# Designing a nanobody against an archaeal DUF1805 protein

The target is a DUF1805 domain-containing protein from Archaea, possibly a single domain of it.

Target sequence: MQIEMIGIQGKKALGVVIELGKAPIVLIRADLGFIMCGFLDISVANNIGETCAKVRGVASLDEILEKKVVEVSEEAMKLGVRQGMSGKEALLRMFR

Starting nanobody, numbered sequentially like the target: EVQLVESGGGLVQAGGSLRLSCVASGITLSDDIHAWYRQPPGNERDWVATIVDEETQYADSVKGRFTVSRDNAKNTLYLQMNSLEPEDTATYYCWDKQEKIWGQGTLVTVSS

The predicted pose of the binder on its target:
Amino acid sequence: MQIEMIGIQGKKALGVVIELGKAPIVLIRADLGFIMCGFLDISVANNIGETCAKVRGVASLDEILEKKVVEVSEEAMKLGVRQGMSGKEALLRMFR
Amino acid sequence: EVQLVESGGGLVQAGGSLRLSCVASGITLSDDIHAWYRQPPGNERDWVATIVDEETQYADSVKGRFTVSRDNAKNTLYLQMNSLEPEDTATYYCWDKQEKIWGQGTLVTVSS
Repeated sequence: MQIEMIGIQGKKALGVVIELGKAPIVLIRADLGFIMCGFLDISVANNIGETCAKVRGVASLDEILEKKVVEVSEEAMKLGVRQGMSGKEALLRMFR
Repeated sequence: EVQLVESGGGLVQAGGSLRLSCVASGITLSDDIHAWYRQPPGNERDWVATIVDEETQYADSVKGRFTVSRDNAKNTLYLQMNSLEPEDTATYYCWDKQEKIWGQGTLVTVSS
């Protein structure tokens, strides 16, 4: 299990990596929302009003920041998060 | 003093068009996330559109009918509303994420 504070352009986010049997859970939480690996179910997130985006094919905090967003929750869309942006770009839109 | 001031609202018949303006003072619009929201009478404030840099996103209910834009030289955010429907009746607000401020709103009434 890995838990660390990540500094991004003067802001702080919480990074979590939880090893599972085949692939890890990878998540970074900002003030308003989070980015997460392919285990994220966007339909569930939308039902409860979560601000989040999914980045597939990641096994580390560096990868989730570098690779592209493939799904975006409705609340995240309101902050300008879109498919095809990097996890880092998406996360930056989720700060206060 | 940091302010957002909306204008351009009014009464319009269904199928008509309006252009809303949001003039910012005390801040520069070019570096931030800006959005339009609306509050129908007696209801929650709903998201309409967002602009970040030159990229735009729209709520499904307005996509294809509304266009958000920004004129950085005039420090003004616009919402062009076409093919208006009675369901578009609401007070429209502009929003700046960085300063966490709202304008006072401008009322749009669409009659059938």

All structures and effects on binding here are computed predictions, and none has been measured.

## Contacts from the three CDR loops

The starting nanobody is the first template, meaning the best design so far. Its E55, in CDR2, lies against target R82 and forms a salt bridge with it. Does E55→Q gain or lose affinity?

Result: Neither, by prediction, and the template stays. Q55 hydrogen-bonds to R82, which suggests that a neutral amide of the same length can stand in for the acid.

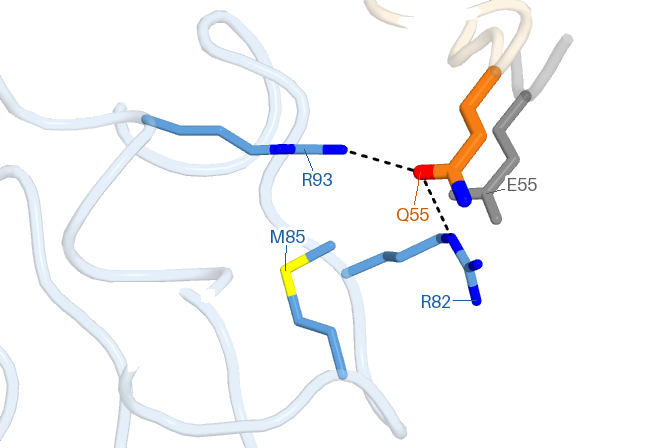
E55→Q near target R82, M85 and R93, with the old side chain gray, the new one orange and target residues blue. Throughout, dashed lines are the polar contacts of just the one model drawn; only those that persist from model to model count as bonds in the text.

In CDR1, the binder's I33 rests on target L79 and R93. Is I33→T likely to strengthen binding?

Result: No, binding is predicted to weaken, and no reliable bound structure emerges. Threonine is smaller and more polar, so it probably covers the leucine and the arginine's hydrocarbon stem less well.

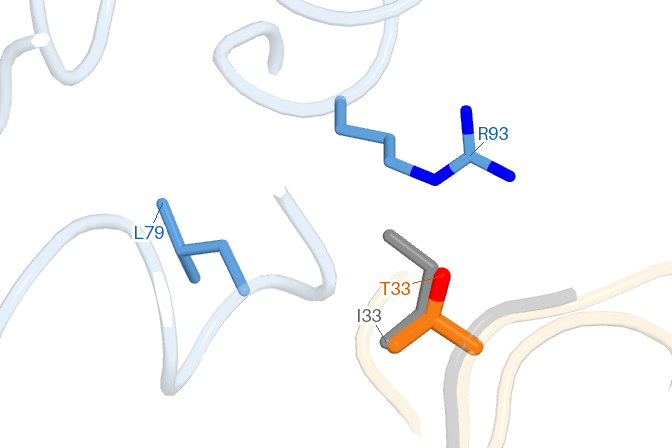
I33→T beside target L79 and R93.

Besides I33 on target L79 and R93, the binder sets V52 against R93, while K97 in CDR3 touches L79 and hydrogen-bonds to the F95 backbone. Should the combination I33→Q, V52→Q and K97→Q be avoided?

Result: Yes, predicted binding drops, and the docking is uncertain. Polar amides may suit these largely nonpolar contacts poorly, though no single mutation can be blamed.

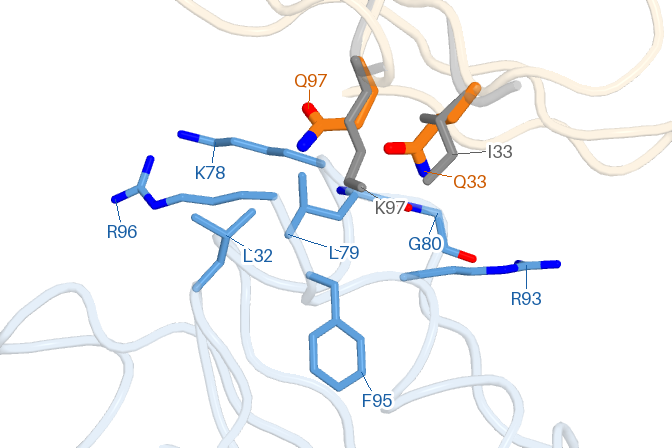
K97→Q and I33→Q overlaid on the template's pose, near target L79, R93 and F95.

The binder's T50, in CDR2, leans on target K78 and hydrogen-bonds to its backbone. What does T50→I do to the interaction?

Result: It loosens the modelled interaction, leaving no dependable pose. Isoleucine keeps threonine's branched shape but is larger and has no hydroxyl, so a lost hydrogen bond or crowding could be responsible.

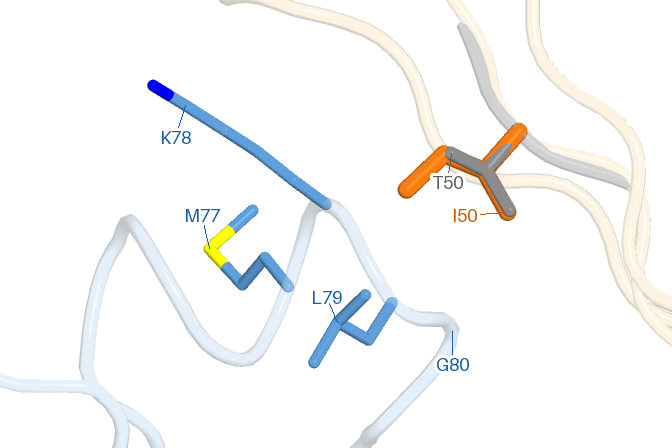
T50→I overlaid on the template's pose, beside target M77, K78 and L79.

The next design combines I33→Q, K97→Y and K100→Y. In the template, I33 meets target L79 and R93, K97 meets L79 and the F95 backbone, and K100 lies against R96. Does affinity rise or fall?

Result: Predicted affinity falls, and the binder cannot be placed with confidence. Both designs containing Q33 fare worse, but bulky tyrosines in CDR3 could also contribute here.

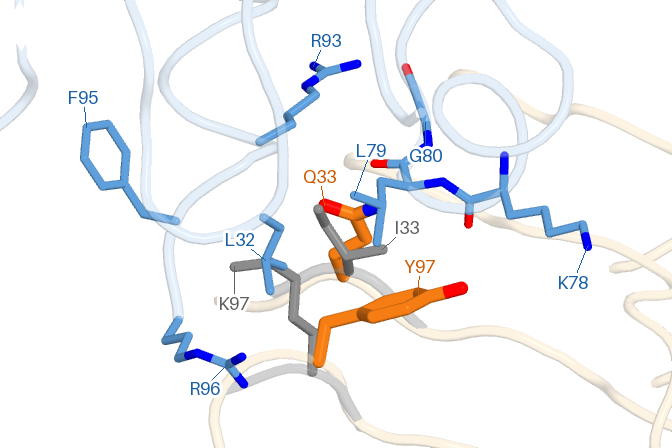
K97→Y and I33→Q overlaid on the template's pose, near target L79, R93, F95 and R96.

## CDR2 and the target's K78 to R93 stretch

The binder's E55 is still paired with target R82. Is E55→D, which keeps the charge on a shorter side chain, likely to strengthen binding?

Result: Yes, predicted binding improves, and this design becomes the template. D55 touches and forms salt bridges with both R82 and R93, and the binder's Q57 gains contact with target G80. The shorter side chain seems to hold its carboxylate where both arginines can reach it.

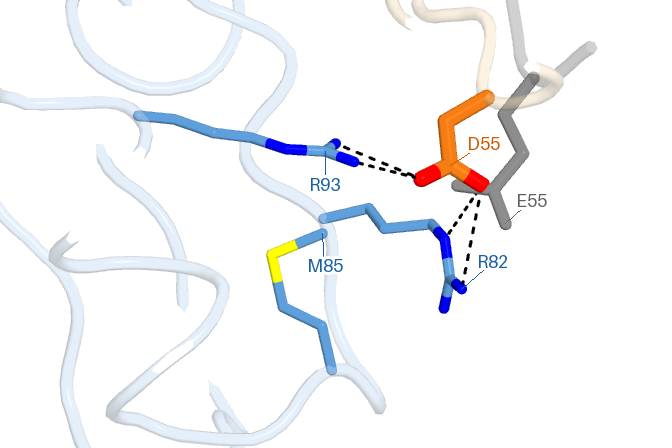
E55→D among target R82, M85 and R93.

On the new template, T50 hydrogen-bonds to the target's K78 backbone, V52 rests on R93, and K97 contacts L79 and the F95 backbone. Should T50→I with V52→I and K97→N be avoided?

Result: Yes, predicted binding drops sharply, with no trustworthy pose. T50→I is already unfavorable alone on the starting design, so it probably contributes, while the other mutations' shares are unknown.

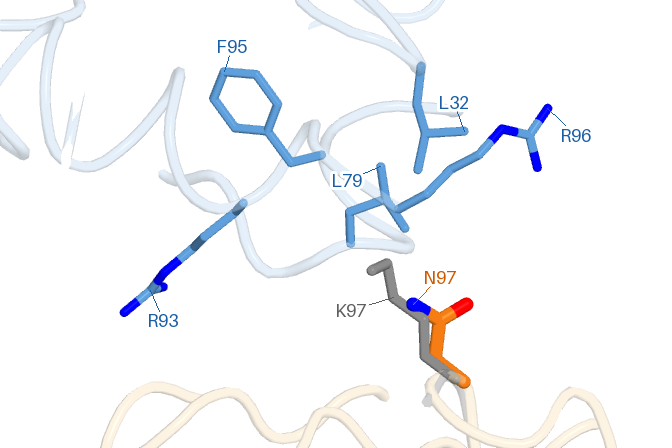
K97→N overlaid on the template's pose, near target L79, R93 and F95.

Within CDR2, V52 lies on target R93, D53 only grazes it, and D55 pairs with R82 and R93. What do V52→L, D53→L and D55→T together do to the interaction?

Result: They loosen it greatly in the prediction, and the binding geometry becomes unclear. Removing acids from a loop that faces arginines is a plausible cause, although the larger L52 may also fit badly.

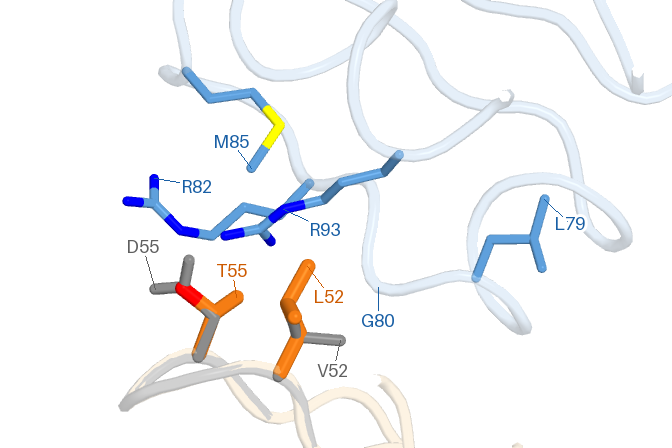
D55→T and V52→L overlaid on the template's pose, near target L79, R82 and R93.

The binder's Q57 touches target M77 and G80 and hydrogen-bonds to the V81 backbone. It changes together with T50, the partner of K78, and D55, the partner of R82 and R93. Does T50→V with D55→E and Q57→R gain or lose affinity?

Result: It loses a great deal of predicted affinity and has no convincing pose. The design undoes the favorable aspartate, removes the hydroxyl at 50 and adds positive charge near target R82, any of which could cost binding.

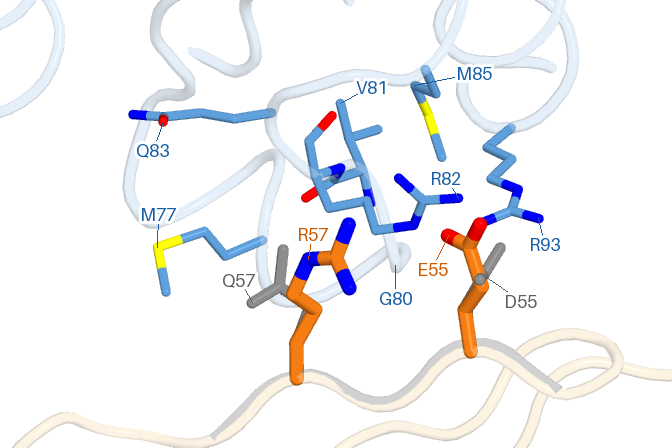
Q57→R and D55→E overlaid on the template's pose, near target M77, V81, R82 and R93.

## CDR1 and CDR2

The binder's H34 follows I33 in CDR1 but makes no lasting contact with the target. Is H34→N likely to strengthen binding?

Result: No, it is predicted to be neutral, and the template keeps H34. N34 has no lasting contact either, which probably explains why so little changes.

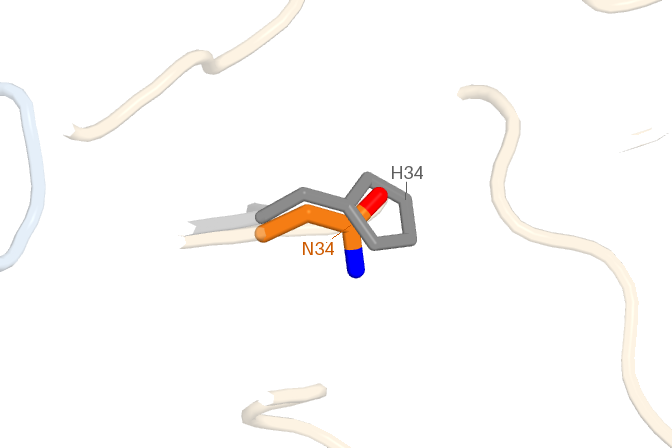
H34→N, with no target residue near enough to be drawn.

The binder's Q57 sits against target M77 and G80, with its hydrogen bond to the V81 backbone. Should Q57→F be avoided?

Result: Yes, computed binding falls steeply, and no credible pose remains. Phenylalanine cannot make the hydrogen bond, and its large, rigid ring may not fit so close to the target's main chain.

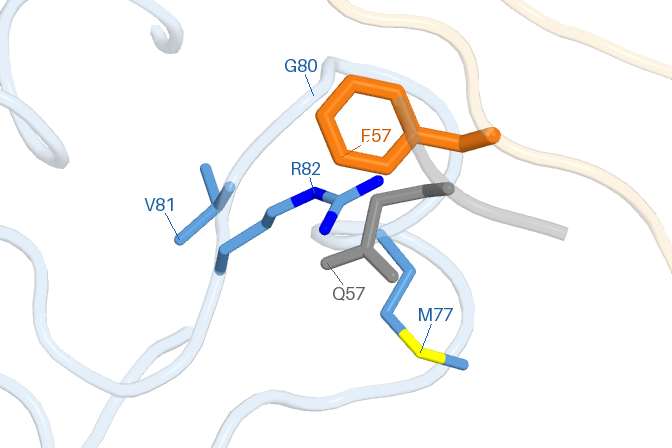
Q57→F beside target M77, G80, V81 and R82.

The binder's D55 forms salt bridges with target R82 and R93. What does D55→L do to the interaction?

Result: The predicted interaction becomes far looser, with no settled docking. Leucine resembles aspartate in outline but offers neither charge nor hydrogen bonding, so it probably leaves the arginines without a partner.

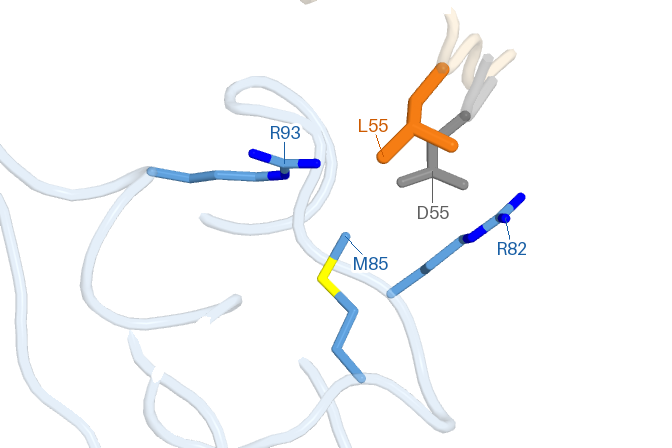
D55→L among target R82, M85 and R93.

D55→S replaces the same partner of target R82 and R93 with a small polar residue. Does it gain or lose affinity?

Result: It loses predicted affinity, though less than the leucine design, and its pose is also uncertain. A hydroxyl may be easier to tolerate among arginines, but it is probably too short and too weak a partner to replace the carboxylate.

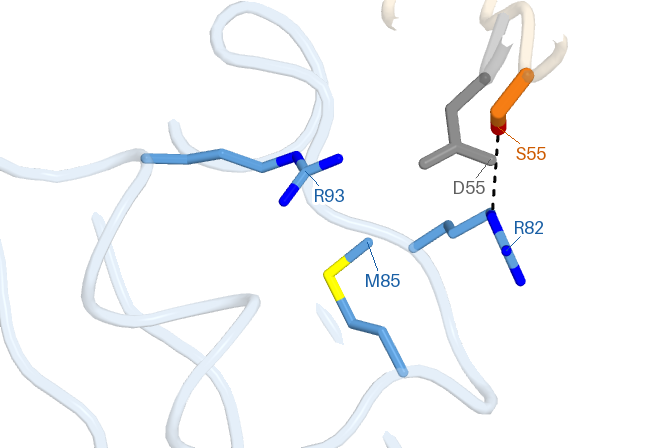
D55→S among target R82, M85 and R93.

Now come conservative swaps at T50, which holds the target's K78 backbone, D53, which brushes R93, and D55, which pairs with R82 and R93. Are T50→S, D53→E and D55→N likely to strengthen binding?

Result: No, they are expected to weaken it greatly, and no firm pose is found. N55 keeps aspartate's size without its charge, and S50 keeps the hydroxyl without the methyl group. Either loss may matter, as may the longer E53.

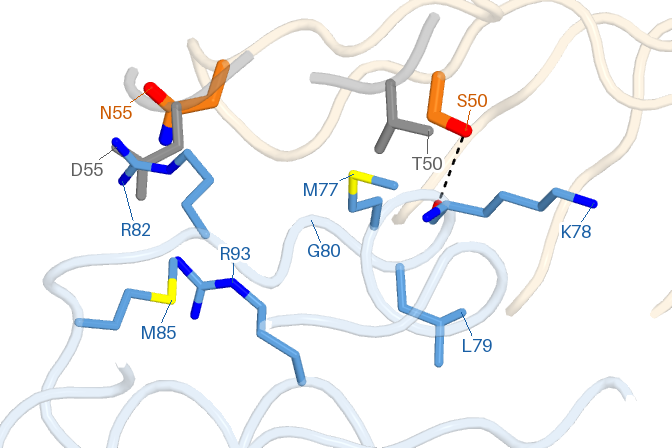
D55→N and T50→S near target K78, R82 and R93.

The binder's V52 lies against target R93. Should V52→P be avoided?

Result: Yes, predicted binding is much weaker, and the complex is poorly defined. Proline is also small and nonpolar, but it restricts the backbone and lacks an amide hydrogen, so it may distort the loop that carries D55.

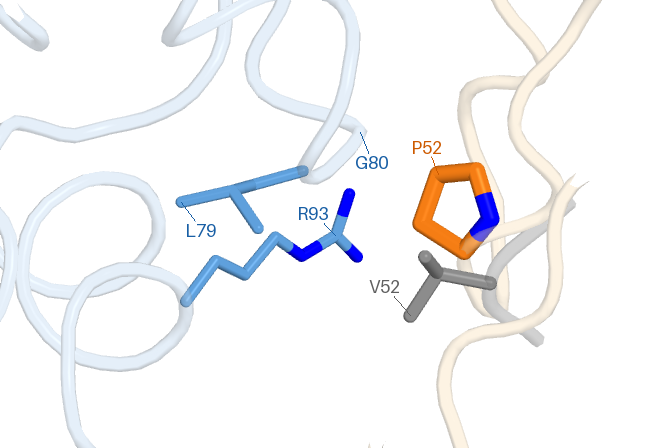
V52→P overlaid on the template's pose, near target L79, G80 and R93.

## CDR3 and the target's C-terminal end

This design combines H34→N, Q57→V and K100→Q. In the template, H34 has no lasting target contact, Q57 meets M77, G80 and the V81 backbone, and K100 sits near the likewise positive R96. What do these mutations do to the interaction?

Result: They tighten the predicted interaction, and all three enter the template. V57 still touches M77 and G80 without the hydrogen bond, while N34 and Q100 have no steady partner. D55 no longer packs against R82, though their salt bridge stays.

Since H34→N is neutral alone, the gain probably comes from the compact V57, from relieving the repulsion at R96, or from both. The V81 hydrogen bond appears dispensable, which makes bulk the likelier problem with F57.

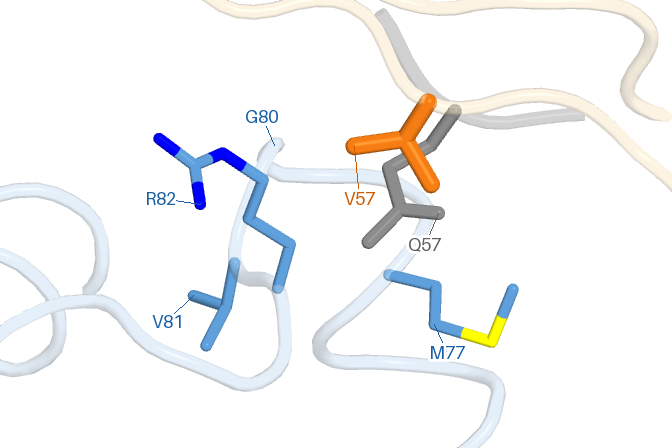
Q57→V beside target M77, G80, V81 and R82.

The binder's K97 still touches target L79 and hydrogen-bonds to the F95 backbone. Does K97→V gain or lose affinity?

Result: It gains predicted affinity and becomes the template. V97 keeps the L79 contact, the binder's Q98 takes over hydrogen bonding to F95, and both Q98 and Q100 now rest on R96. In exchange, D55 loses its packing on R93, though not the salt bridge, and V57 loses contact with G80.

Valine plausibly suits the leucine, and shedding a positive charge near R93 and R96 may let CDR3 settle closer. The earlier Q, Y and N at 97 also remove that charge, but each comes with other mutations that could mask a benefit.

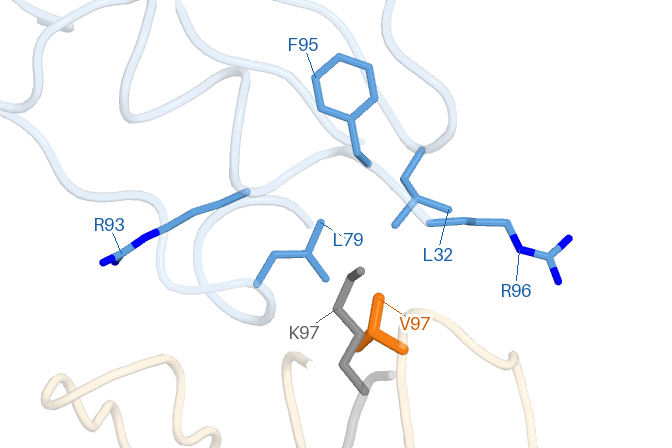
K97→V among target L32, L79, R93, F95 and R96.

In this template, I33 rests on target R93, while D53 and E99 make only glancing contact with R93 and R96, respectively. Are I33→Y, D53→E and E99→A likely to strengthen binding?

Result: No, they are predicted to weaken it severely, with no reliable placement of the binder. Tyrosine may be too large at 33, and A99 removes an acid near R96, but the effects cannot be separated.

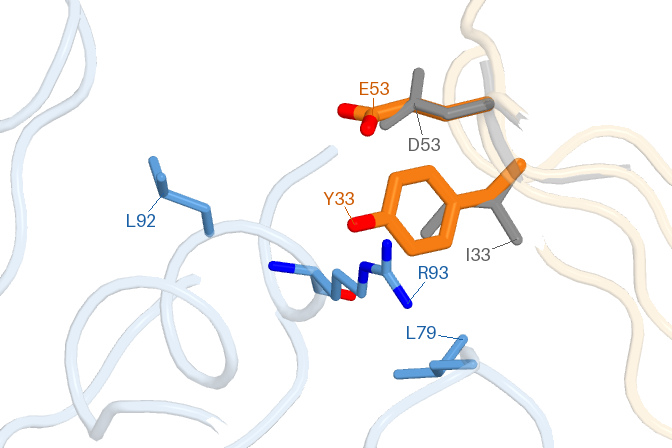
I33→Y and D53→E overlaid on the template's pose, near target L79, L92 and R93.

The binder's Q98 hydrogen-bonds to the target's F95 backbone, lies against R96 and also bonds to it through its own backbone. I33 rests on R93, and E99 skims R96. Should I33→G with Q98→L and E99→D be avoided?

Result: Yes, predicted binding falls a long way, and the pose is unresolved. Glycine removes the side chain that covers R93, and leucine has no amide to offer F95. Both are plausible causes, though neither is isolated.

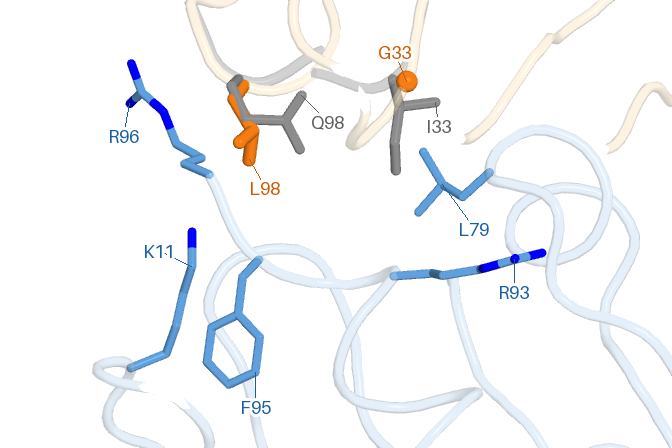
Q98→L and I33→G overlaid on the template's pose, near target L79, R93, F95 and R96.

## The whole interface

The best design carries H34→N, E55→D, Q57→V, K97→V and K100→Q. It is predicted to bind far better than the starting nanobody, with moderate confidence in the modelled interface.

Final sequence: EVQLVESGGGLVQAGGSLRLSCVASGITLSDDINAWYRQPPGNERDWVATIVDEDTVYADSVKGRFTVSRDNAKNTLYLQMNSLEPEDTATYYCWDVQEQIWGQGTLVTVSS

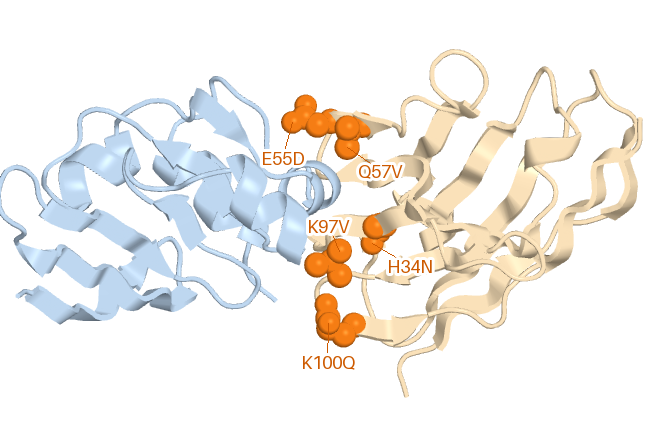
The final complex, with the target pale blue, the binder pale orange and side chains that differ from the start as orange spheres.

The target offers a nonpolar patch around M77 and L79 alongside the positive R82, R93 and R96. The predictions favor aspartate at binder position 55, where it reaches both R82 and R93, and threonine at 50, where it hydrogen-bonds to the K78 backbone. They also favor modest, branched nonpolar side chains: I33 and V52 on R93, V97 on L79 and, with less direct evidence, V57 on M77.

In CDR3, the favored design uses neutral polar residues, with Q98 bonding to the F95 backbone and joining Q100 against R96. The framework's W47 lies on M77 and K78, but its importance is untested.

The predictions argue against threonine at 33, isoleucine at 50, proline at 52, leucine or serine at 55 and phenylalanine at 57. They also lean away from lysine near the target's arginines, clearly at 97 and more tentatively at 100.